Client: My target is the ribonuclease VapC from Devosia, possibly a single domain of it, and my binder is a nanobody.

Target sequence: MSGFLIDTNVVSETRKRNASPAAMDYLSRLESEHTYISVLTLGELRRGVVAKQATDKIMAAEFQSWLDDIEREYVGRTLTITAEIAHRWGEITSDRTRPVVDSLIAATAIVHGLTVVTRNVRDYQTLGIPVINPWN

Starting nanobody: EVQLVESGGGLVQAGESLRLSCAASGSTSGIKSMGWYRQPPGKQREGVAAIFEDGEEEYAESVKGRFAISKANAKNTVYLQMNSLRPEDTAVYYCKVLHGTRFYWGQGTQVTVSS

Modelled complex:
Amino acid sequence: MSGFLIDTNVVSETRKRNASPAAMDYLSRLESEHTYISVLTLGELRRGVVAKQATDKIMAAEFQSWLDDIEREYVGRTLTITAEIAHRWGEITSDRTRPVVDSLIAATAIVHGLTVVTRNVRDYQTLGIPVINPWN
Amino acid sequence: EVQLVESGGGLVQAGESLRLSCAASGSTSGIKSMGWYRQPPGKQREGVAAIFEDGEEEYAESVKGRFAISKANAKNTVYLQMNSLRPEDTAVYYCKVLHGTRFYWGQGTQVTVSS
């Protein structure tokens, strides 16, 4: 096992008041140099910050500060969408229409030989990759 | 690993002042922001004020000009000076700290403003 690709919902758990103890404990046991995120996760998190600005500017500012720290922590471990990943994405989505972001994250995990850490195991089950749900 | 203890809440008359304090237990290294949220009766929790590691402050529009957030020299205690209090400021006030990439929350302290 060469490492872990941390999905957006797992990254987001670290900012919640009622964060799952199981998920936080699982994350605390991973070696940080073997954890990765997708550039797409940064986009999903930024979209959440922008949406929050309209309803709670204090929370949005703190979410932005948190996102800046996520980016800083994952410098060198944020995986981009390469041509190889795009080709693999085409292969694994050829059978039917799938949500684009989730399937690109799956293709990223396949190309890099990573285990996906996510709450939504079903989104990845049919794609032949290792998946862990730290919520149990 | 970070624990937060709020104090300074209570019952006051409209127009009066209160000062809330929140002490963080643990290391102050890695704290990116400290702040205050409140939950009015029957309503959702809302942000009140935050102070960031660069000293920048943010306030909800409803408290701007009346409330002031500050940090102690030790940098592990945050204060909320609440002036010109109104009945709509009645809420449970929660301290919040962003440490590294994780939020920590206090248990809350009640502020009640009577007219």
């Amino acid at each position: 096992m060469s490492g872990f690709l941390i999905d957006t919902n797992v990254v987001s758990e670290t900012r919640k008041r009622n964060a799952s103890p199981a998920a936080m404990d699982y994350l605390s046991r991973l070696e940080s140099e073997h954890t990765y995120i997708s550039v797409l996760t940064l986009g999903e998190l930024r979209r959440g910050v922008v949406a929050k600005q309209a309803t709670d500017k204090i929370m949005a500012a703190e979410f932005q500060s948190w996102l800046d720290d996520i980016e800083r922590e994952y410098v060198g471990r944020t995986l981009t969408i390469t041509a190889e990943i795009a080709h693999r994405w085409g292969e694994i989505t050829s059978d039917r229409t799938r949500p684009v972001v989730d399937s690109l994250i799956a293709a990223t995990a396949i190309v890099h030989g990573l285990t996906v850490v996510t709450r939504n195991v079903r989104d990845y089950q049919t794609l032949g990759i290792p998946v862990i749900n730290p919520w149990n | 690993e970070v624990q937060l203890v709020e104090s300074g809440g209570g019952l006051v008359q409209a127009g009066e002042s209160l000062r809330l304090s929140c002490a963080a237990s643990g290391s102050t290294s890695g704290i990116k922001s400290m702040g205050w949220y409140r939950q009015p009766p029957g309503k959702q929790r809302e942000g009140v004020a935050a102070i960031f590691e660069d000293g920048e402050e943010e306030y909800a529009e409803s408290v701007k000009g009346r409330f002031a957030i500050s940090k102690a020299n030790a940098k592990n205690t945050v204060y909320l000076q609440m002036n010109s209090l109104r009945p709509e400021d009645t809420a449970v006030y929660y301290c919040k700290v962003l440490h590294g990439t994780r939020f920590y929350w206090g248990q809350g302290t009640q502020v009640t403003v009577s007219s």

Where does it sit?

Consultant: On a mostly helical site spanning target Asp56 to Glu73, together with Thr14, Arg15 and Arg17. Numbering is sequential along each chain, with no antibody scheme. All structures and outcomes here are computed, and none reflects a measured affinity.

Client: Each variant builds on the best design so far, the parent sequence. What does Phe52 to Leu do in the nanobody's CDR2?

Consultant: It is a predicted loss. Phe52 rests against target Ala61 and Glu62, whereas the variant has no reliable pose. The broad ring may cover this helix better than leucine can.

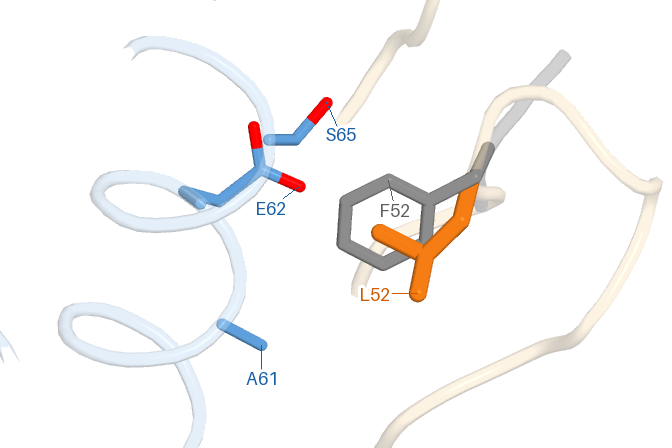
Phe52 to Leu near target Ala61, Glu62 and Ser65, with the old side chain gray, the new one orange and target residues blue. Only one of the repeated predictions is pictured each time, with dashes for its possible hydrogen bonds; the text counts only contacts that most of the models share.

Client: And Thr101 to Lys, in CDR3?

Consultant: That is expected to enhance affinity, and it becomes the parent sequence. Lysine keeps the backbone hydrogen bonds to target Thr14 and Trp66 and the packing on Ile70. It gives up Asp69 but reaches Glu73 for a salt bridge, which plausibly explains the gain.

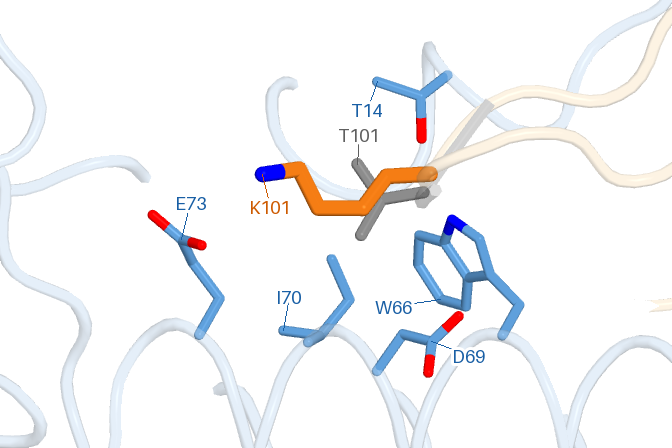
Thr101 to Lys with target Thr14, Trp66, Asp69, Ile70 and Glu73.

Client: What about Leu98 to Pro, in the same loop?

Consultant: It is predicted to be severely damaging. Leu98 lies against target Ser65 and Trp66, and with proline no dependable pose emerges. Proline is shorter and constrains the backbone, so it may distort the loop.

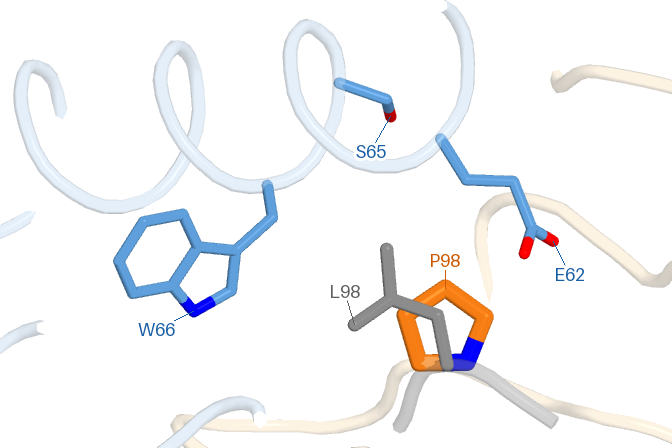
Leu98 to Pro beside target Glu62, Ser65 and Trp66.

Client: Suppose His99 goes to Arg and Lys101 back to Thr, both in CDR3?

Consultant: A large predicted loss, with the pose left uncertain. His99 has no consistent target contact, while Lys101 supplies the bridge to target Glu73. The starting design docks with Thr101, so Arg99 probably adds harm, though the contacts don't show how.

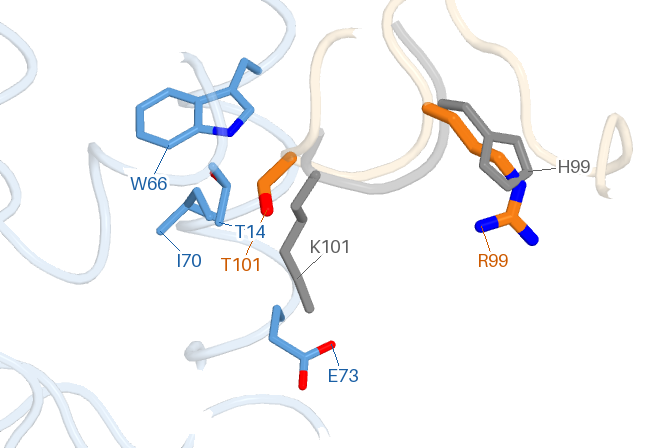
Lys101 to Thr and His99 to Arg, laid onto the earlier pose, with target Thr14, Trp66, Ile70 and Glu73.

Client: How about Lys32 to Val in CDR1, with Lys101 to Val?

Consultant: The pair is expected to reduce affinity sharply, and the variant cannot be placed confidently. These lysines form salt bridges with target Asp69 and Glu73, respectively. Valine can form neither, but the two mutations' effects cannot be separated.

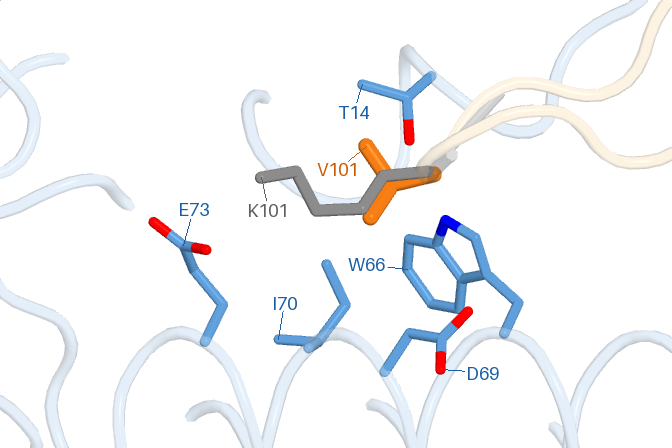
Lys101 to Val, laid onto the earlier pose, with target Thr14, Trp66, Asp69, Ile70 and Glu73.

Client: And Lys101 to Ile alone?

Consultant: It is predicted to weaken binding greatly, again without a trustworthy pose. The shorter, branched side chain may suit the space by target Ile70 poorly, and it cannot pair with Glu73.

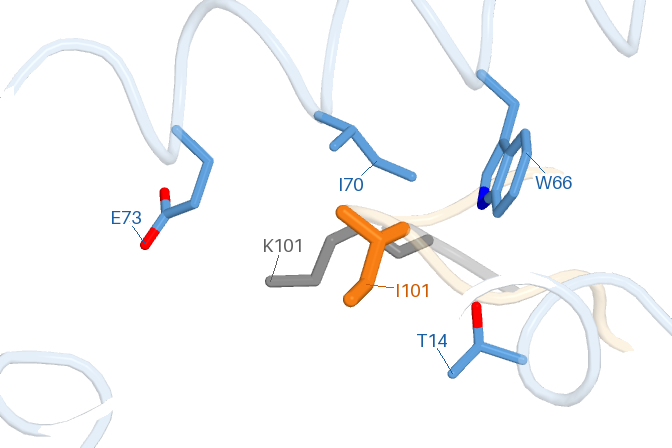
Lys101 to Ile near target Thr14, Trp66, Ile70 and Glu73.

Client: What happens with Ser33 to Asp in CDR1 and Glu58 to Ile in CDR2?

Consultant: Together they give a predicted gain, and both enter the parent sequence. Position 33 trades its hydrogen bond to target Glu62 for one to Ser65, despite sitting near Glu62's like charge. Nanobody Glu58 only grazes target Lys57 and Ile58, whereas its replacement makes hydrophobic contact with that isoleucine, which nanobody Tyr37 stops touching. Either mutation could be responsible.

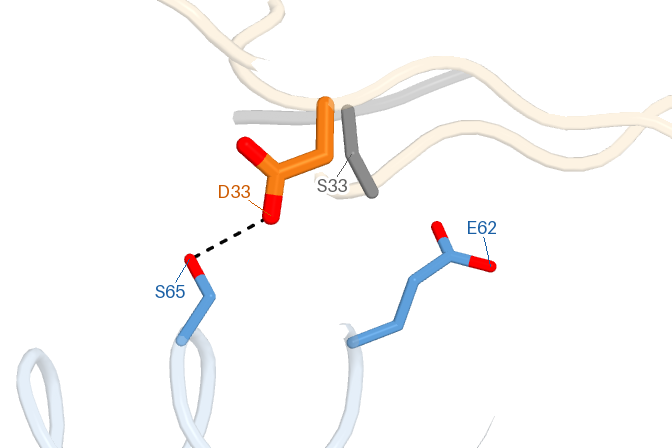
Ser33 to Asp beside target Glu62 and Ser65.

Client: What of Ala50 to Arg with Tyr59 to Leu, both in CDR2?

Consultant: They are predicted to be highly damaging, leaving no convincing pose. In the parent sequence, Ala50 sits against target Glu62, and Tyr59 makes a backbone hydrogen bond to target Lys57. Arginine may be too bulky despite its complementary charge, though it isn't tested alone.

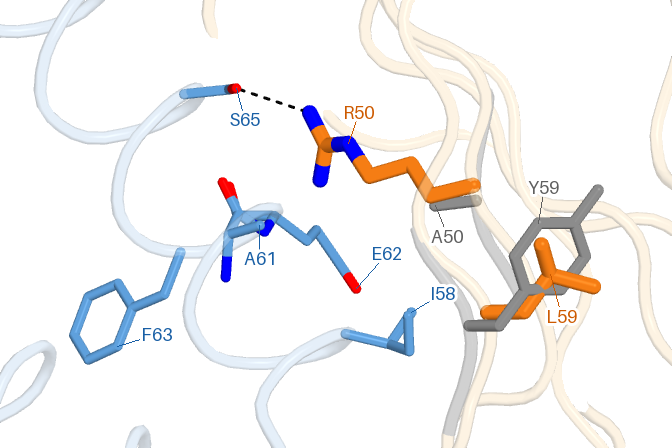
Ala50 to Arg and Tyr59 to Leu, with target Ile58, Ala61, Glu62, Phe63 and Ser65.

Client: And Tyr59 to Asp by itself?

Consultant: It is predicted to be tolerated, with no advantage, so Tyr59 stays. The backbone bond to target Lys57 persists, suggesting that the side chain matters little. That points suspicion toward Arg50 in the previous variant.

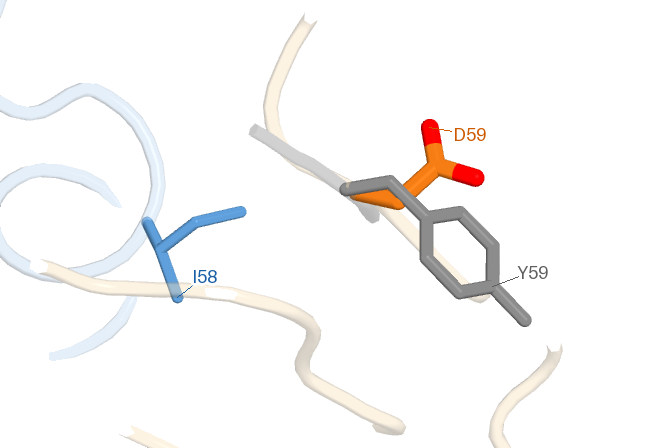
Tyr59 to Asp near target Ile58.

Client: How does Arg102 to Asn fare in CDR3?

Consultant: It is expected to reduce affinity. Arginine only brushes target Thr14, and asparagine brushes Thr14 and Met24, so the contacts don't explain the loss.

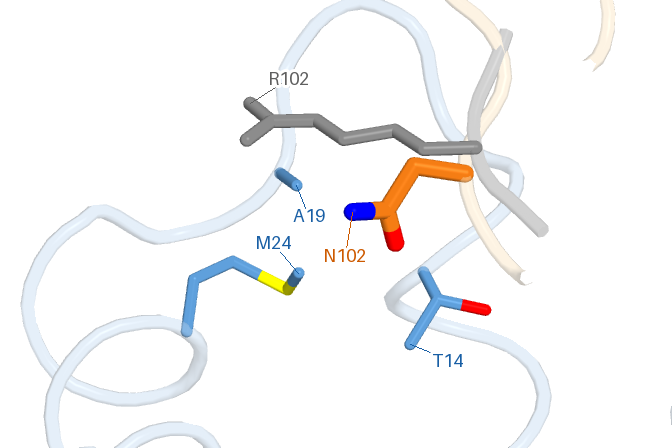
Arg102 to Asn with target Thr14, Ala19 and Met24.

Client: And Gly35 to Glu, in CDR1?

Consultant: The predicted loss is large, and the pose becomes unreliable. Gly35 lies just within reach of target Glu62, so glutamate probably brings both crowding and charge repulsion.

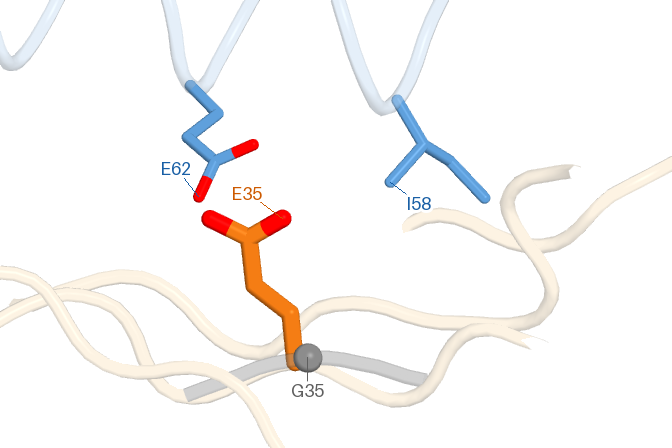
Gly35 to Glu near target Ile58 and Glu62.

Client: What about Lys96 to Ala, at the base of CDR3?

Consultant: Predicted affinity is essentially unchanged, and Lys96 is retained. Its packing and salt bridge with target Glu62 disappear. Meanwhile nanobody Arg102 and Phe103 engage target Thr14, and Trp105 hydrogen-bonds to the backbone of target Arg15, which may compensate.

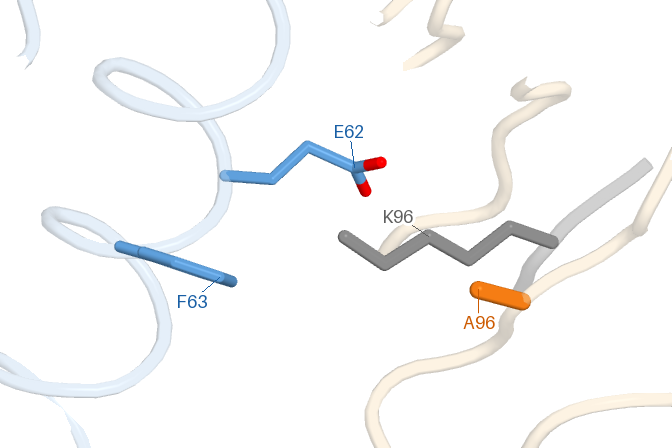
Lys96 to Ala beside target Glu62 and Phe63.

Client: And Phe103 to Val, further along CDR3?

Consultant: That is predicted to weaken binding. The ring nestles among target Arg15, Glu62, Phe63 and Trp66, and of these valine retains only Arg15. A backbone hydrogen bond to Thr14 appears but seemingly cannot replace the aromatic packing.

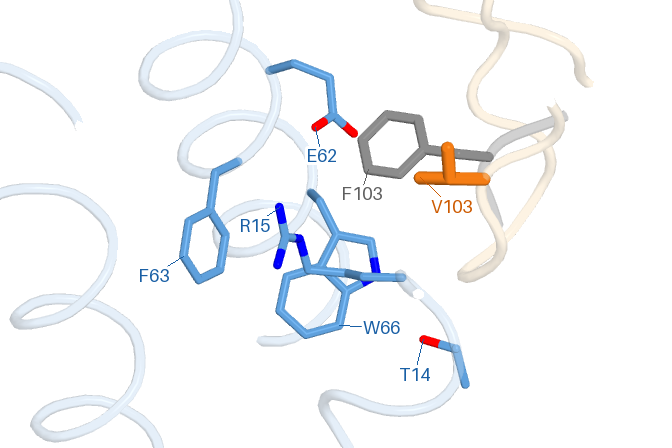
Phe103 to Val with target Thr14, Arg15, Glu62, Phe63 and Trp66.

Client: What if Phe52 goes to Ser and Lys101 to Ile?

Consultant: Expect a large predicted loss. Ser52 lets go of target Ala61 and Glu62. Ile101 makes backbone bonds to target Thr14 and Trp66 and touches Asp69 and Ile70, but loses Glu73. Both mutations may contribute, given the earlier results at these positions.

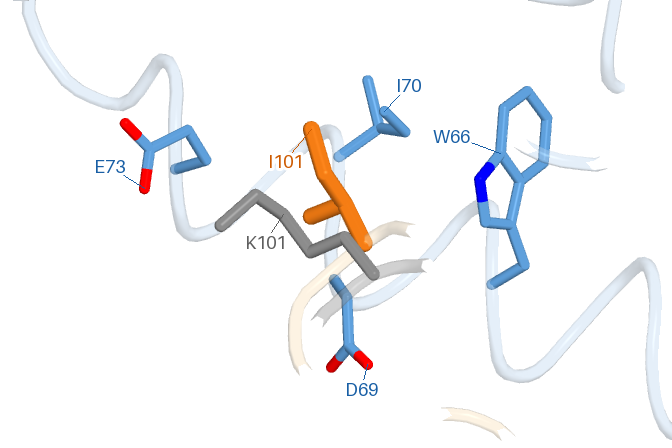
Lys101 to Ile near target Trp66, Asp69, Ile70 and Glu73.

Client: How about Asp33 to Leu, in CDR1?

Consultant: It is predicted to be damaging. The hydrogen bond to target Ser65 goes, and leucine leans on Glu62, which nanobody Ala50 and Phe52 no longer pack against. A small polar residue seems to fit better, even with a like charge nearby.

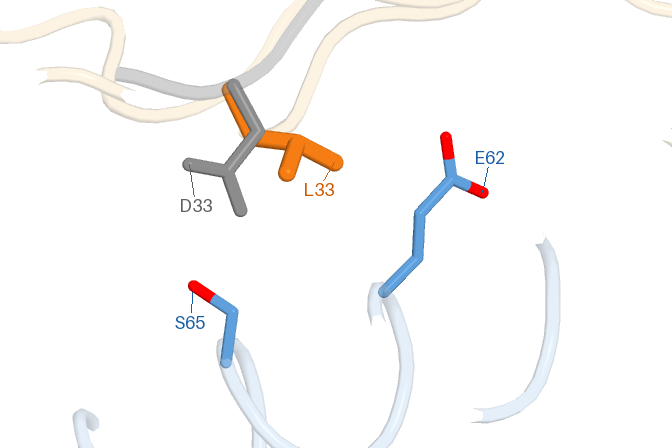
Asp33 to Leu beside target Glu62 and Ser65.

Client: And Phe103 to Trp?

Consultant: It is predicted to be tolerated, without clear benefit, so Phe103 remains. Tryptophan keeps the same target partners and adds Met59 and a backbone bond to Thr14. Nanobody Arg102 and Trp105 also gain packing, but phenylalanine apparently fills the site well enough.

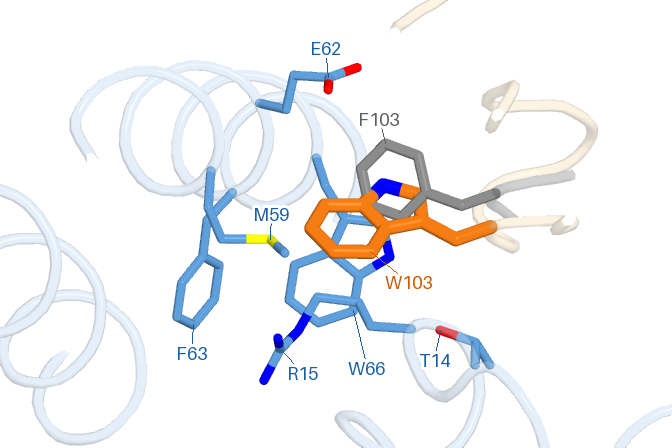
Phe103 to Trp with target Thr14, Arg15, Met59, Glu62, Phe63 and Trp66.

Client: What does Lys101 to Phe do?

Consultant: It is predicted to strengthen binding and is carried forward. The salt bridge is gone, but the ring spans target Asp69, Ile70 and Glu73, with backbone bonds to Thr14 and Trp66. Lysine and phenylalanine both reach Glu73, unlike threonine or isoleucine, so reach and packing may matter more than charge.

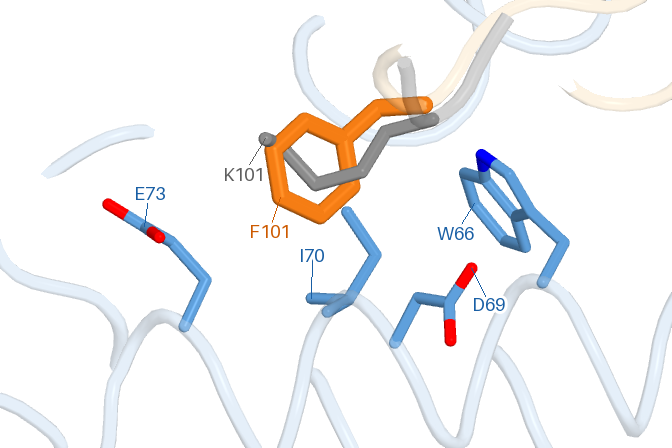
Lys101 to Phe with target Trp66, Asp69, Ile70 and Glu73.

Client: Which design comes out best overall?

Consultant: That last variant, which combines Ser33 to Asp, Glu58 to Ile and Thr101 to Phe. It is a large predicted gain over the start, although the modelled interface is only moderately confident.

Final nanobody: EVQLVESGGGLVQAGESLRLSCAASGSTSGIKDMGWYRQPPGKQREGVAAIFEDGEEIYAESVKGRFAISKANAKNTVYLQMNSLRPEDTAVYYCKVLHGFRFYWGQGTQVTVSS

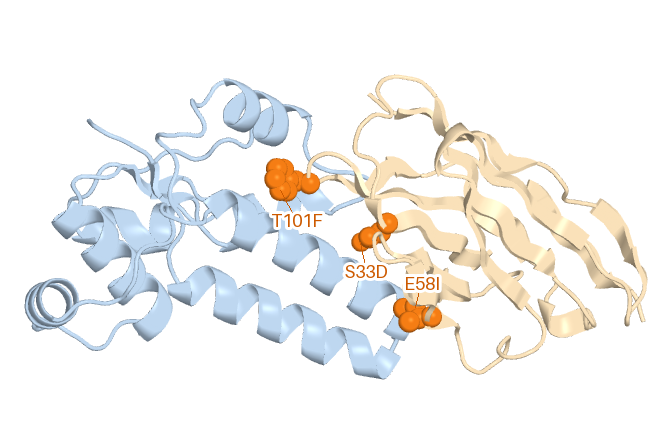
The whole final complex, with the target pale blue, the nanobody pale orange and side chains that differ from the start as orange spheres.

Client: So what does this target want from a binder?

Consultant: The predictions favor aromatic rings against its helices: nanobody Phe101 across target Asp69, Ile70 and Glu73, Phe or Trp at 103 by target Phe63 and Trp66, and Phe52 over target Ala61 and Glu62. They favor keeping Leu98 against target Trp66, and pairing Asp33, bonded to target Ser65, with an isoleucine at 58 against the target's own Ile58. Nanobody Lys32 retains its bridge to target Asp69, though its value is never isolated, while positions 59 and 96 appear more forgiving.

They argue for leaving Gly35 and probably Ala50 small near target Glu62, and for keeping His99 and Arg102. They disfavor proline at 98, leucine at 33, isoleucine or probably valine at 101, and smaller aliphatic replacements for the rings at 52 and 103.